# Editing a minibinder against a Lokiarchaeota thioesterase domain

The target was a thioesterase domain-containing protein from Candidatus Lokiarchaeota, and the starting design was an 89-residue minibinder.

Target sequence: MTAKPNPSELTARSDRIVTNLQAAKGKAMKDFPVPPFSRWLNGTLIDAKRGEIEIEYEVRPEMANPTGLLHGGMQCAMMDDCIGIMCATLGYEGFLLSISLHVDYLGKVKVGEKVRVRGFLVREGRNIVHSDAEIRDLSGNLIATANSNLLLTTFRPDFVKMSE

Starting design: SSSDAGVEVKVKVKAAPYMDLQGYVVDIEVKRGGKTRKLHYSIVTMKLAGEPLSDDDIKAILKAIAKAVRKLPSSAIEQILRAVRAQLQ

Folding the sequences together gives this model.
């Protein structure tokens, strides 16, 4: 019937998720039961609220391109994963499926440096969530930007079914 | 000697939420002959992840996990033990 639940249910679920994320501020993702890719990225949650997530990542040697800089593909991965976590704060029961990610590479970051990735809601439509993300180094220099469209689905991942 | 005859298994279990679900993180270290192997399980992974292990190491892990998870809900215990047992194949 609807891809969007009634407002009170959506708000209640969003509040629970945000409360849990707020309790995780300053902690590394590897300490939580996150999906394997998120665990591998192993960011530190800096801030969370409905529609906005900020994560800090260390640039590890395996994340580098041949010149020793944070690989463009890794920048895509960090922003996409951060957007995914941001989508969780919206409170939808169904999985939000990424259908596009447009990235502009604007700056450079070396192995051993850290970045802050911010993912945030731009528009919450009936069936499509539009979001942006950005990567900055710790000095505030803009490294990359992205925008993404996500489709609200009724699909429930296997880990949700097994938790019941 | 203890370095050749035995395996040391350390299990760390932590209850932590994922989204609005109660989840669990299980980290396992297996030390044998000076080598350390690390494995990870969580409810969102559904399988024990890490390097392959011998059947003897898996049996030692099962013993250590059963002790470490005994206070978890039965469904969580069953899922974790099922994931470890699958490594015996």
């Amino acid at each position: 019937m609807t891809a969007k639940p009634n407002p009170s249910e959506l708000t209640a679920r969003s509040d629970r998720i945000v409360t849990n994320l707020q309790a995780a501020k300053g902690k590394a993702m590897k300490d939580f039961p996150v999906p394997p890719f998120s665990r591998w990225l192993n960011g530190t949650l800096i801030d969370a609220k409905r529609g906005e997530i900020e994560i800090e990542y260390e640039v590890r040697p395996e994340m580098a391109n041949p010149t020793g800089l944070l690989h463009g593909g890794m920048q895509c991965a960090m922003m996409d994963d951060c957007i995914g976590i941001m989508c969780a704060t919206l409170g939808y029961e169904g999985f939000l499926l990424s259908i596009s990610l447009h990235v502009d590479y604007l700056g450079k970051v070396k192995v051993g440096e850290k970045v802050r990735v911010r993912g945030f809601l731009v528009r919450e439509g009936r069936n499509i969530v539009h979001s942006d993300a950005e990567i900055r180094d710790l000095s505030g220099n803009l490294i990359a930007t992205a925008n993404s469209n996500l489709l609200l689905t009724t699909f429930r991942p296997d880990f949700v079914k097994m938790s019941e | 000697s203890s370095s050749d005859a035995g395996v040391e298994v350390k299990v760390k279990v932590k209850a932590a939420p994922y989204m609005d679900l109660q989840g669990y993180v299980v980290d396992i270290e297996v030390k044998r002959g000076g080598k350390t192997r690390k494995l990870h399980y969580s409810i969102v992974t559904m399988k024990l992840a890490g390097e392959p292990l011998s059947d003897d190491d898996i049996k030692a892990i099962l013993k250590a996990i059963a002790k470490a998870v005994r206070k978890l809900p039965s469904s969580a215990i069953e899922q974790i033990l099922r994931a470890v047992r699958a490594q015996l194949q």

The complexes described here were modelled, and every binding outcome is a prediction rather than a measurement.

The binder sat with its strands across the target's F32–P35 loop. Binder Y18 lay against target P33, V34, P35 and F159, with binder A16, V25, S42 and V44 adding nearby packing. In the adjoining binder loop, M19 touched target I17 and A88, and D20 formed salt bridges with target R13 and R16. Binder D27 and H40 met target R39, while binder L21, M46 and Q79 reached the target's C-terminal tail.

## Round 1

The edits were H to Q at position 40 and I to V at position 43, both on strand 4. H40 had packed against and hydrogen-bonded to target R39; I43 had grazed target P33 and F159.

The predicted outcome was a gain of affinity, and both edits were carried forward. Q40 kept the hydrogen bond, and V43 remained peripheral. The pose shifted: binder S42 also bonded to target R39, while binder L21 left the tail. The extra bond may have helped, but neither edit was isolated.

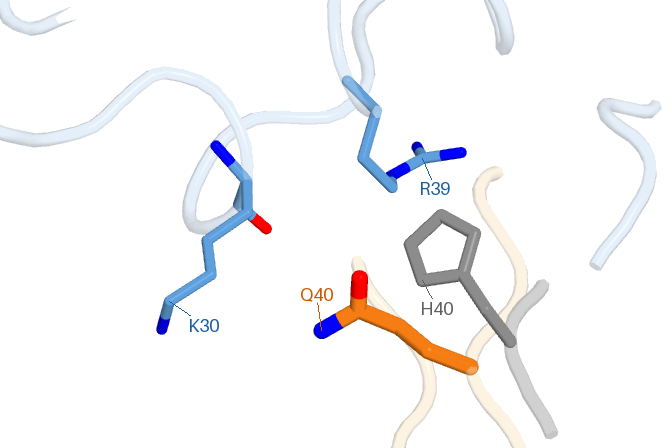
H to Q at position 40 near target K30 and R39, with the old side chain gray, the new orange and target residues blue. Each close-up shows one of several predicted models, with close polar atoms joined by dashes; the description keeps to bonds found in a majority of the models.

## Round 2

G to M at position 23, on strand 3, came with Y to A at position 41, on strand 4. G23 had brushed target P33, and Y41 had rested against target S163.

The pair was predicted to reduce affinity greatly, leaving no reliable pose. Methionine may have crowded a space suited to glycine, or losing the ring may have removed support.

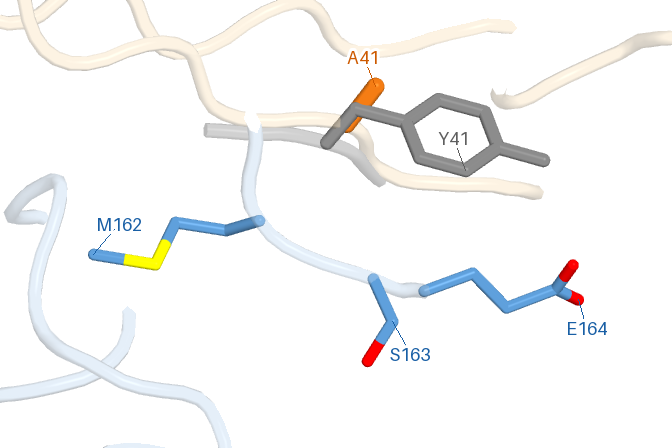
Y to A at position 41, overlaid on the earlier pose, near target M162, S163 and E164.

## Round 3

The edits were Y to F at position 18, on strand 2, and V to F at position 43. Y18 had covered target P33–P35 and F159; V43 had skimmed target P33, F159 and V160.

The modelled effect on binding was strongly negative, with no dependable placement. The tyrosine's hydroxyl may have mattered, or the added bulk at 43 may have interfered.

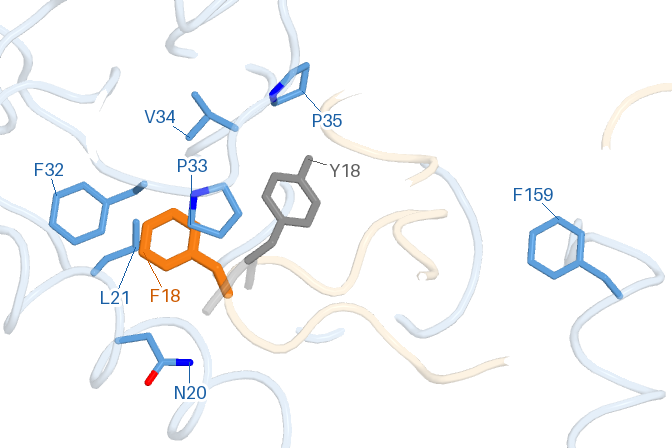
Y to F at position 18, beside target F32–P35 and F159.

## Round 4

K to N at position 14, on strand 2, accompanied D to T at position 20. K14 had lightly touched target D31. D20 had formed salt bridges with target R13 and R16 and packed against target I17.

The computed verdict was severely destabilizing for binding, and the pose became uncertain. Threonine cannot offset the arginines' positive charge, a plausible cause, although a lysine was lost too.

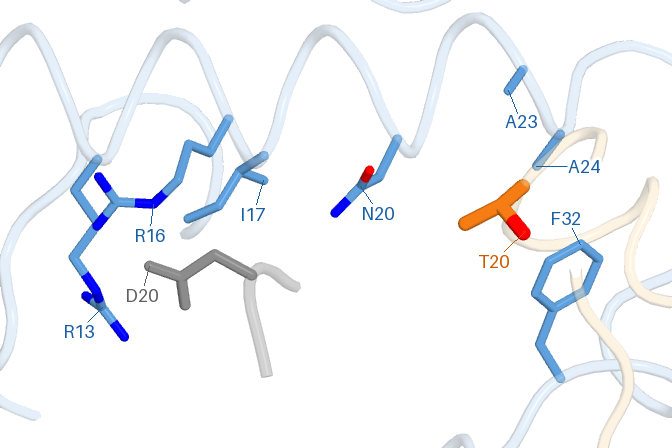
D to T at position 20, overlaid on the earlier pose, near target R13, R16 and I17.

## Round 5

This round made M to E at position 19 and, on strand 4, V to F at position 44. M19 had contacted target I17 and A88, its backbone bonding to target N20. V44 had touched target P33 and shared a backbone hydrogen bond with target V160.

The predicted outcome for target engagement was a large loss, without a convincing pose. Burying a charge against nonpolar residues was probably costly, and the ring at 44 may not have fitted.

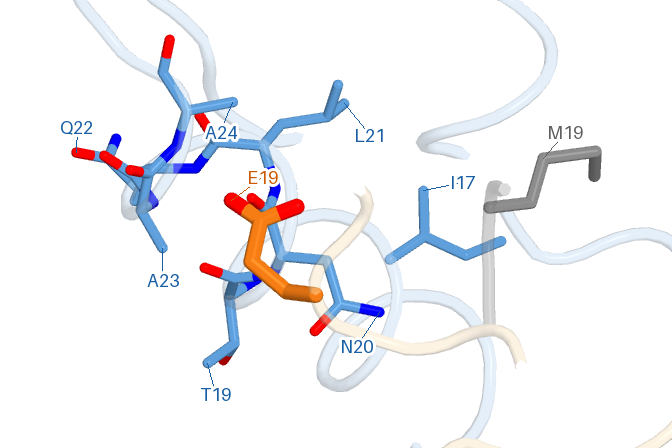
M to E at position 19, overlaid on the earlier pose, near target I17 and N20.

## Round 6

P to S at position 17, on strand 2, was paired with A to F at position 60, in helix 1. P17 had leaned on target N20; A60 had no lasting target contact.

Predicted affinity fell sharply, and the binder could not be placed reliably. Proline's rigidity may have held the neighbouring contact residues in position, though the bulky helix edit could also have been responsible.

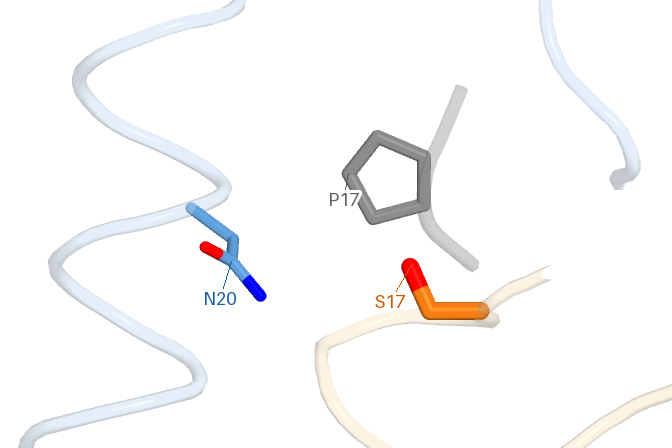
P to S at position 17, beside target N20.

## Round 7

The edits were L to K at position 21, on strand 3, and M to D at position 46, in a loop. L21 no longer touched the target consistently, and M46 only grazed target P157.

The pair was predicted to enhance affinity and joined the best design so far. Neither new residue made a steady target contact, so the contacts did not explain the gain.

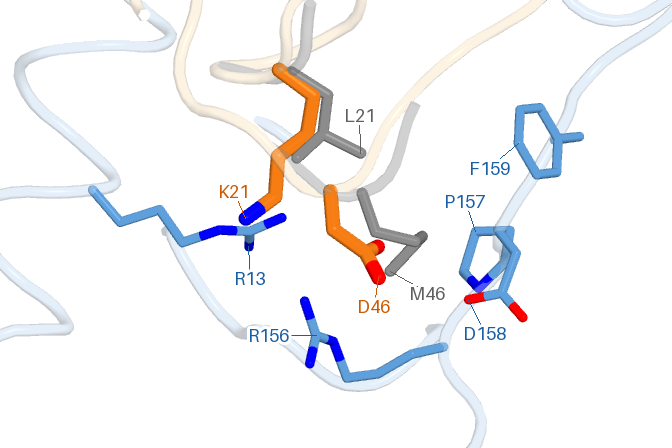
M to D at position 46 and L to K at position 21, near target R13 and R156–F159.

## Round 8

P to Q at position 17 came with L to Y at position 39, on strand 4. P17 had packed against target N20 and F32; L39 had brushed target E164.

The computed effect on binding was strongly negative. Q17 hydrogen-bonded to target N20 but lost target F32, while Y39 stayed marginal. The new bond perhaps could not replace proline's packing and stiffness.

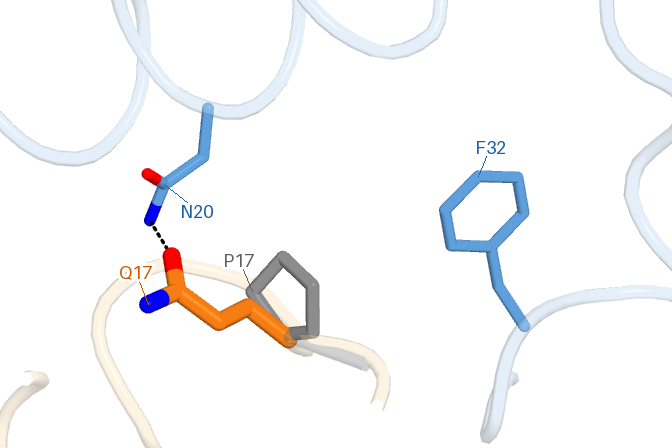
P to Q at position 17, beside target N20 and F32.

## Round 9

The edits were A to G at position 16, on strand 2, and I to Y at position 61, in helix 1. A16 had touched target F32; I61 had no regular target partner.

The modelled verdict was destabilizing for binding. G16 merely skimmed target P33, binder V44 lost its packing there, and Y61 gained no steady contact. Losing the methyl group may have loosened this patch, or tyrosine may have disturbed the binder's core.

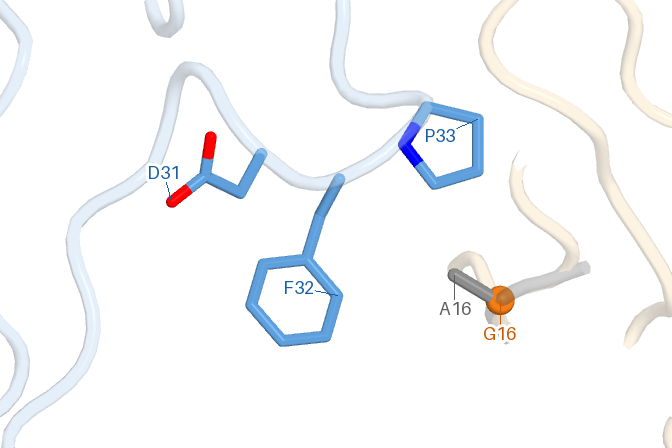
A to G at position 16, near target D31, F32 and P33.

## Round 10

Y to Q at position 18 accompanied V to Q at position 43. Y18 had covered target P33–P35, and V43 had lightly met target P33 and V160.

Predicted engagement suffered a large loss, with no trustworthy pose. Flexible, polar glutamine was probably a poor substitute for a ring against prolines and valine, though either edit could have contributed.

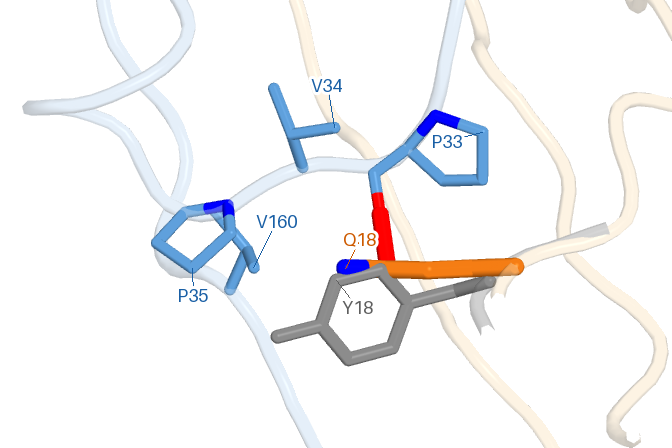
Y to Q at position 18, near target P33–P35 and V160.

## Round 11

A to I at position 16 was combined with L to Y at position 39. A16 had rested on target F32, and L39 at the edge of target E164.

The predicted outcome was a loss of affinity. I16 reached target F32 and P33, and binder V44 gained a backbone bond to target V160. However, binder P17 lost target F32, suggesting that isoleucine displaced it. Y39 made no steady contact. Round 8 shared that edit and fared worse, which hinted that replacing P17 was the costlier change.

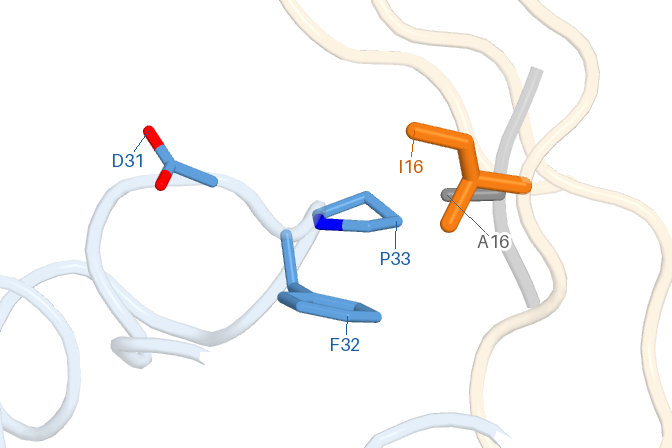
A to I at position 16, near target D31, F32 and P33.

## Round 12

The edits were M to I at position 19 and, on strand 4, K to R at position 38. M19 had lain against target I17 and A88; K38 had grazed target E164.

The variant was predicted to reduce affinity greatly and had no well-defined pose. Both edits conserved chemical character, so shape may have mattered: isoleucine branches close to the backbone and reaches less far than methionine.

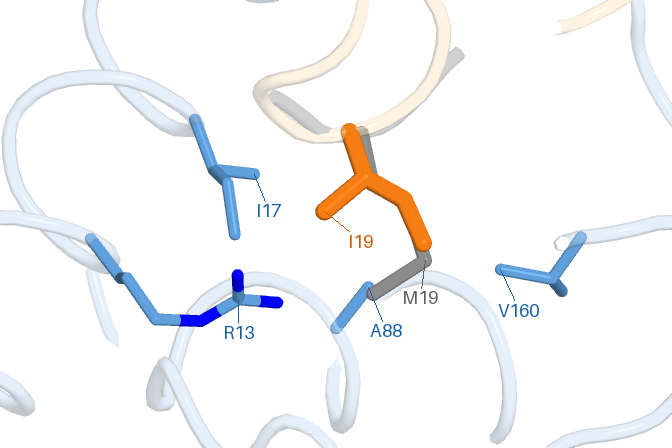
M to I at position 19, near target R13, I17 and A88.

## Round 13

V to I at position 43 came with A to F at position 64, in helix 1. V43 had brushed target P33 and V160, and A64 had brushed target K161.

The modelled effect on binding was about neutral, and neither edit was kept. I43 stayed peripheral, while F64 packed against target V160, K161 and M162. Covering more of this possibly mobile tail brought no evident benefit.

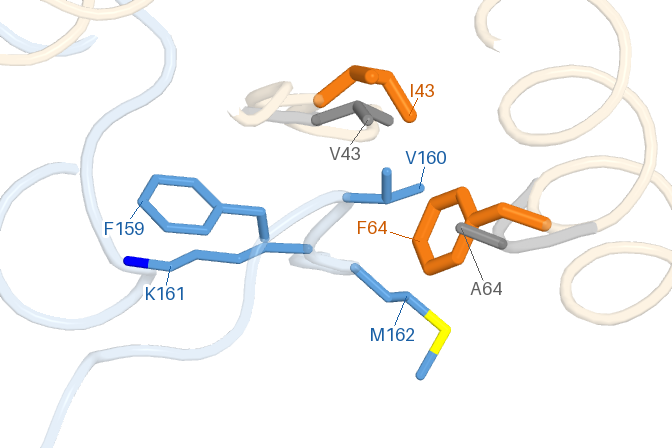
A to F at position 64 and V to I at position 43, near target F159–M162.

## Round 14

Y to K at position 24, on strand 3, accompanied V to F at position 43. Both old residues had skimmed target P33, and V43 also target V160.

The computed verdict was destabilizing for binding. K24 remained marginal, F43 packed against target M162, and binder Y41 gained target E164, so the contacts left the loss unexplained. A pose survived with F43 here, casting some suspicion on the Y18 edit in round 3.

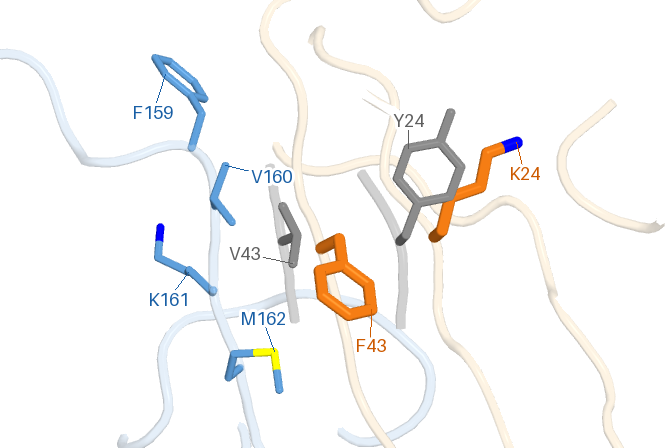
V to F at position 43 and Y to K at position 24, near target F159–M162.

## Round 15

The edits were Q to L at position 40 and A to I at position 60. Q40 had hydrogen-bonded to target R39 and, backbone to backbone, to target S163. A60 had no consistent target contact.

The predicted outcome for engagement was a large loss, with no credible placement. Leucine's side chain cannot hydrogen-bond to arginine, though, as in round 6, enlarging position 60 could also have hurt.

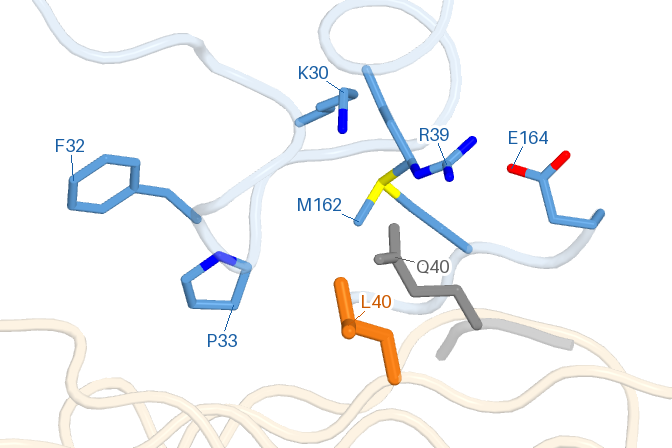
Q to L at position 40, overlaid on the earlier pose, near target R39, M162 and E164.

## Round 16

L to K at position 48, in a loop, came with A to T at position 64. L48 had packed against target R16; A64 had grazed target K161.

Predicted affinity fell. T64 met target V160 and M162, and binder K21, S42 and V44 gained tail contacts. However, K48 placed a positive charge beside target R16, and repulsion may have outweighed those additions.

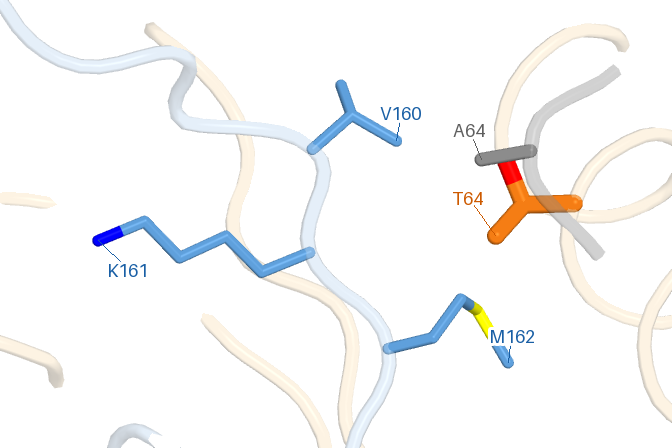
A to T at position 64, near target V160, K161 and M162.

## Round 17

The edits were M to F at position 19 and Q to H at position 40. M19 had touched target I17 and A88, and Q40 had bonded to target R39 and S163.

The pair was predicted to enhance affinity, and both edits were kept. F19 retained methionine's contacts, including the backbone bond to target N20, and added target I85. H40 lost the S163 bond but both bonded to and packed against target R39. The ring at 19 plausibly filled its nonpolar patch better, although neither edit was tested alone.

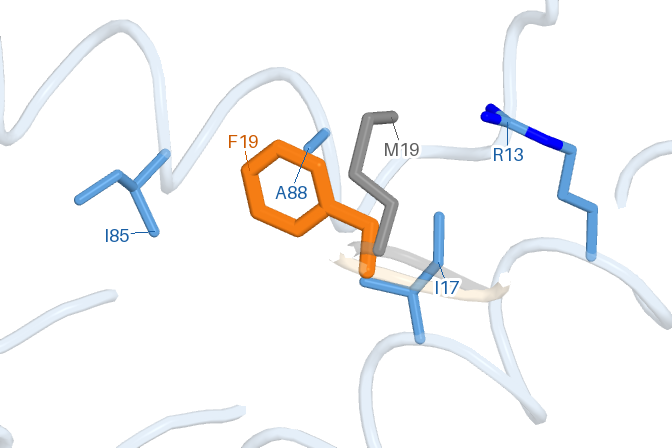
M to F at position 19, near target R13, I17, I85 and A88.

## What this target wants from a binder

Round 17 gave the best design overall, with a confidently modelled interface and far better predicted binding than the start. It carried F19, K21, V43 and D46, with position 40 back at histidine.

Final design: SSSDAGVEVKVKVKAAPYFDKQGYVVDIEVKRGGKTRKLHYSVVTDKLAGEPLSDDDIKAILKAIAKAVRKLPSSAIEQILRAVRAQLQ

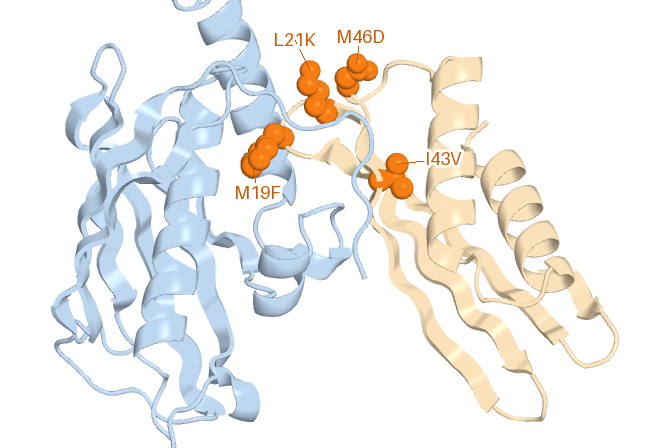
The final complex, with the target pale blue, the binder pale orange and side chains that differ from the start as orange spheres.

Because edits came in pairs, preferences at single positions remain inferences. The predictions favored an interface centred on binder positions 17 to 20: proline against target N20 and F32, tyrosine over target P33–P35, phenylalanine against target I17, I85 and A88, and aspartate beside target R16. Binder V25, S42 and V44 supported this around target P33. At position 40, they favored a hydrogen-bonding side chain, histidine or glutamine, facing target R39.

The predictions also favored keeping alanine at 16 and 60, and leucine at 48. They argued against a charged or β-branched residue at 19, a positive charge near target R16, and adding bulk merely to touch more of the target's tail.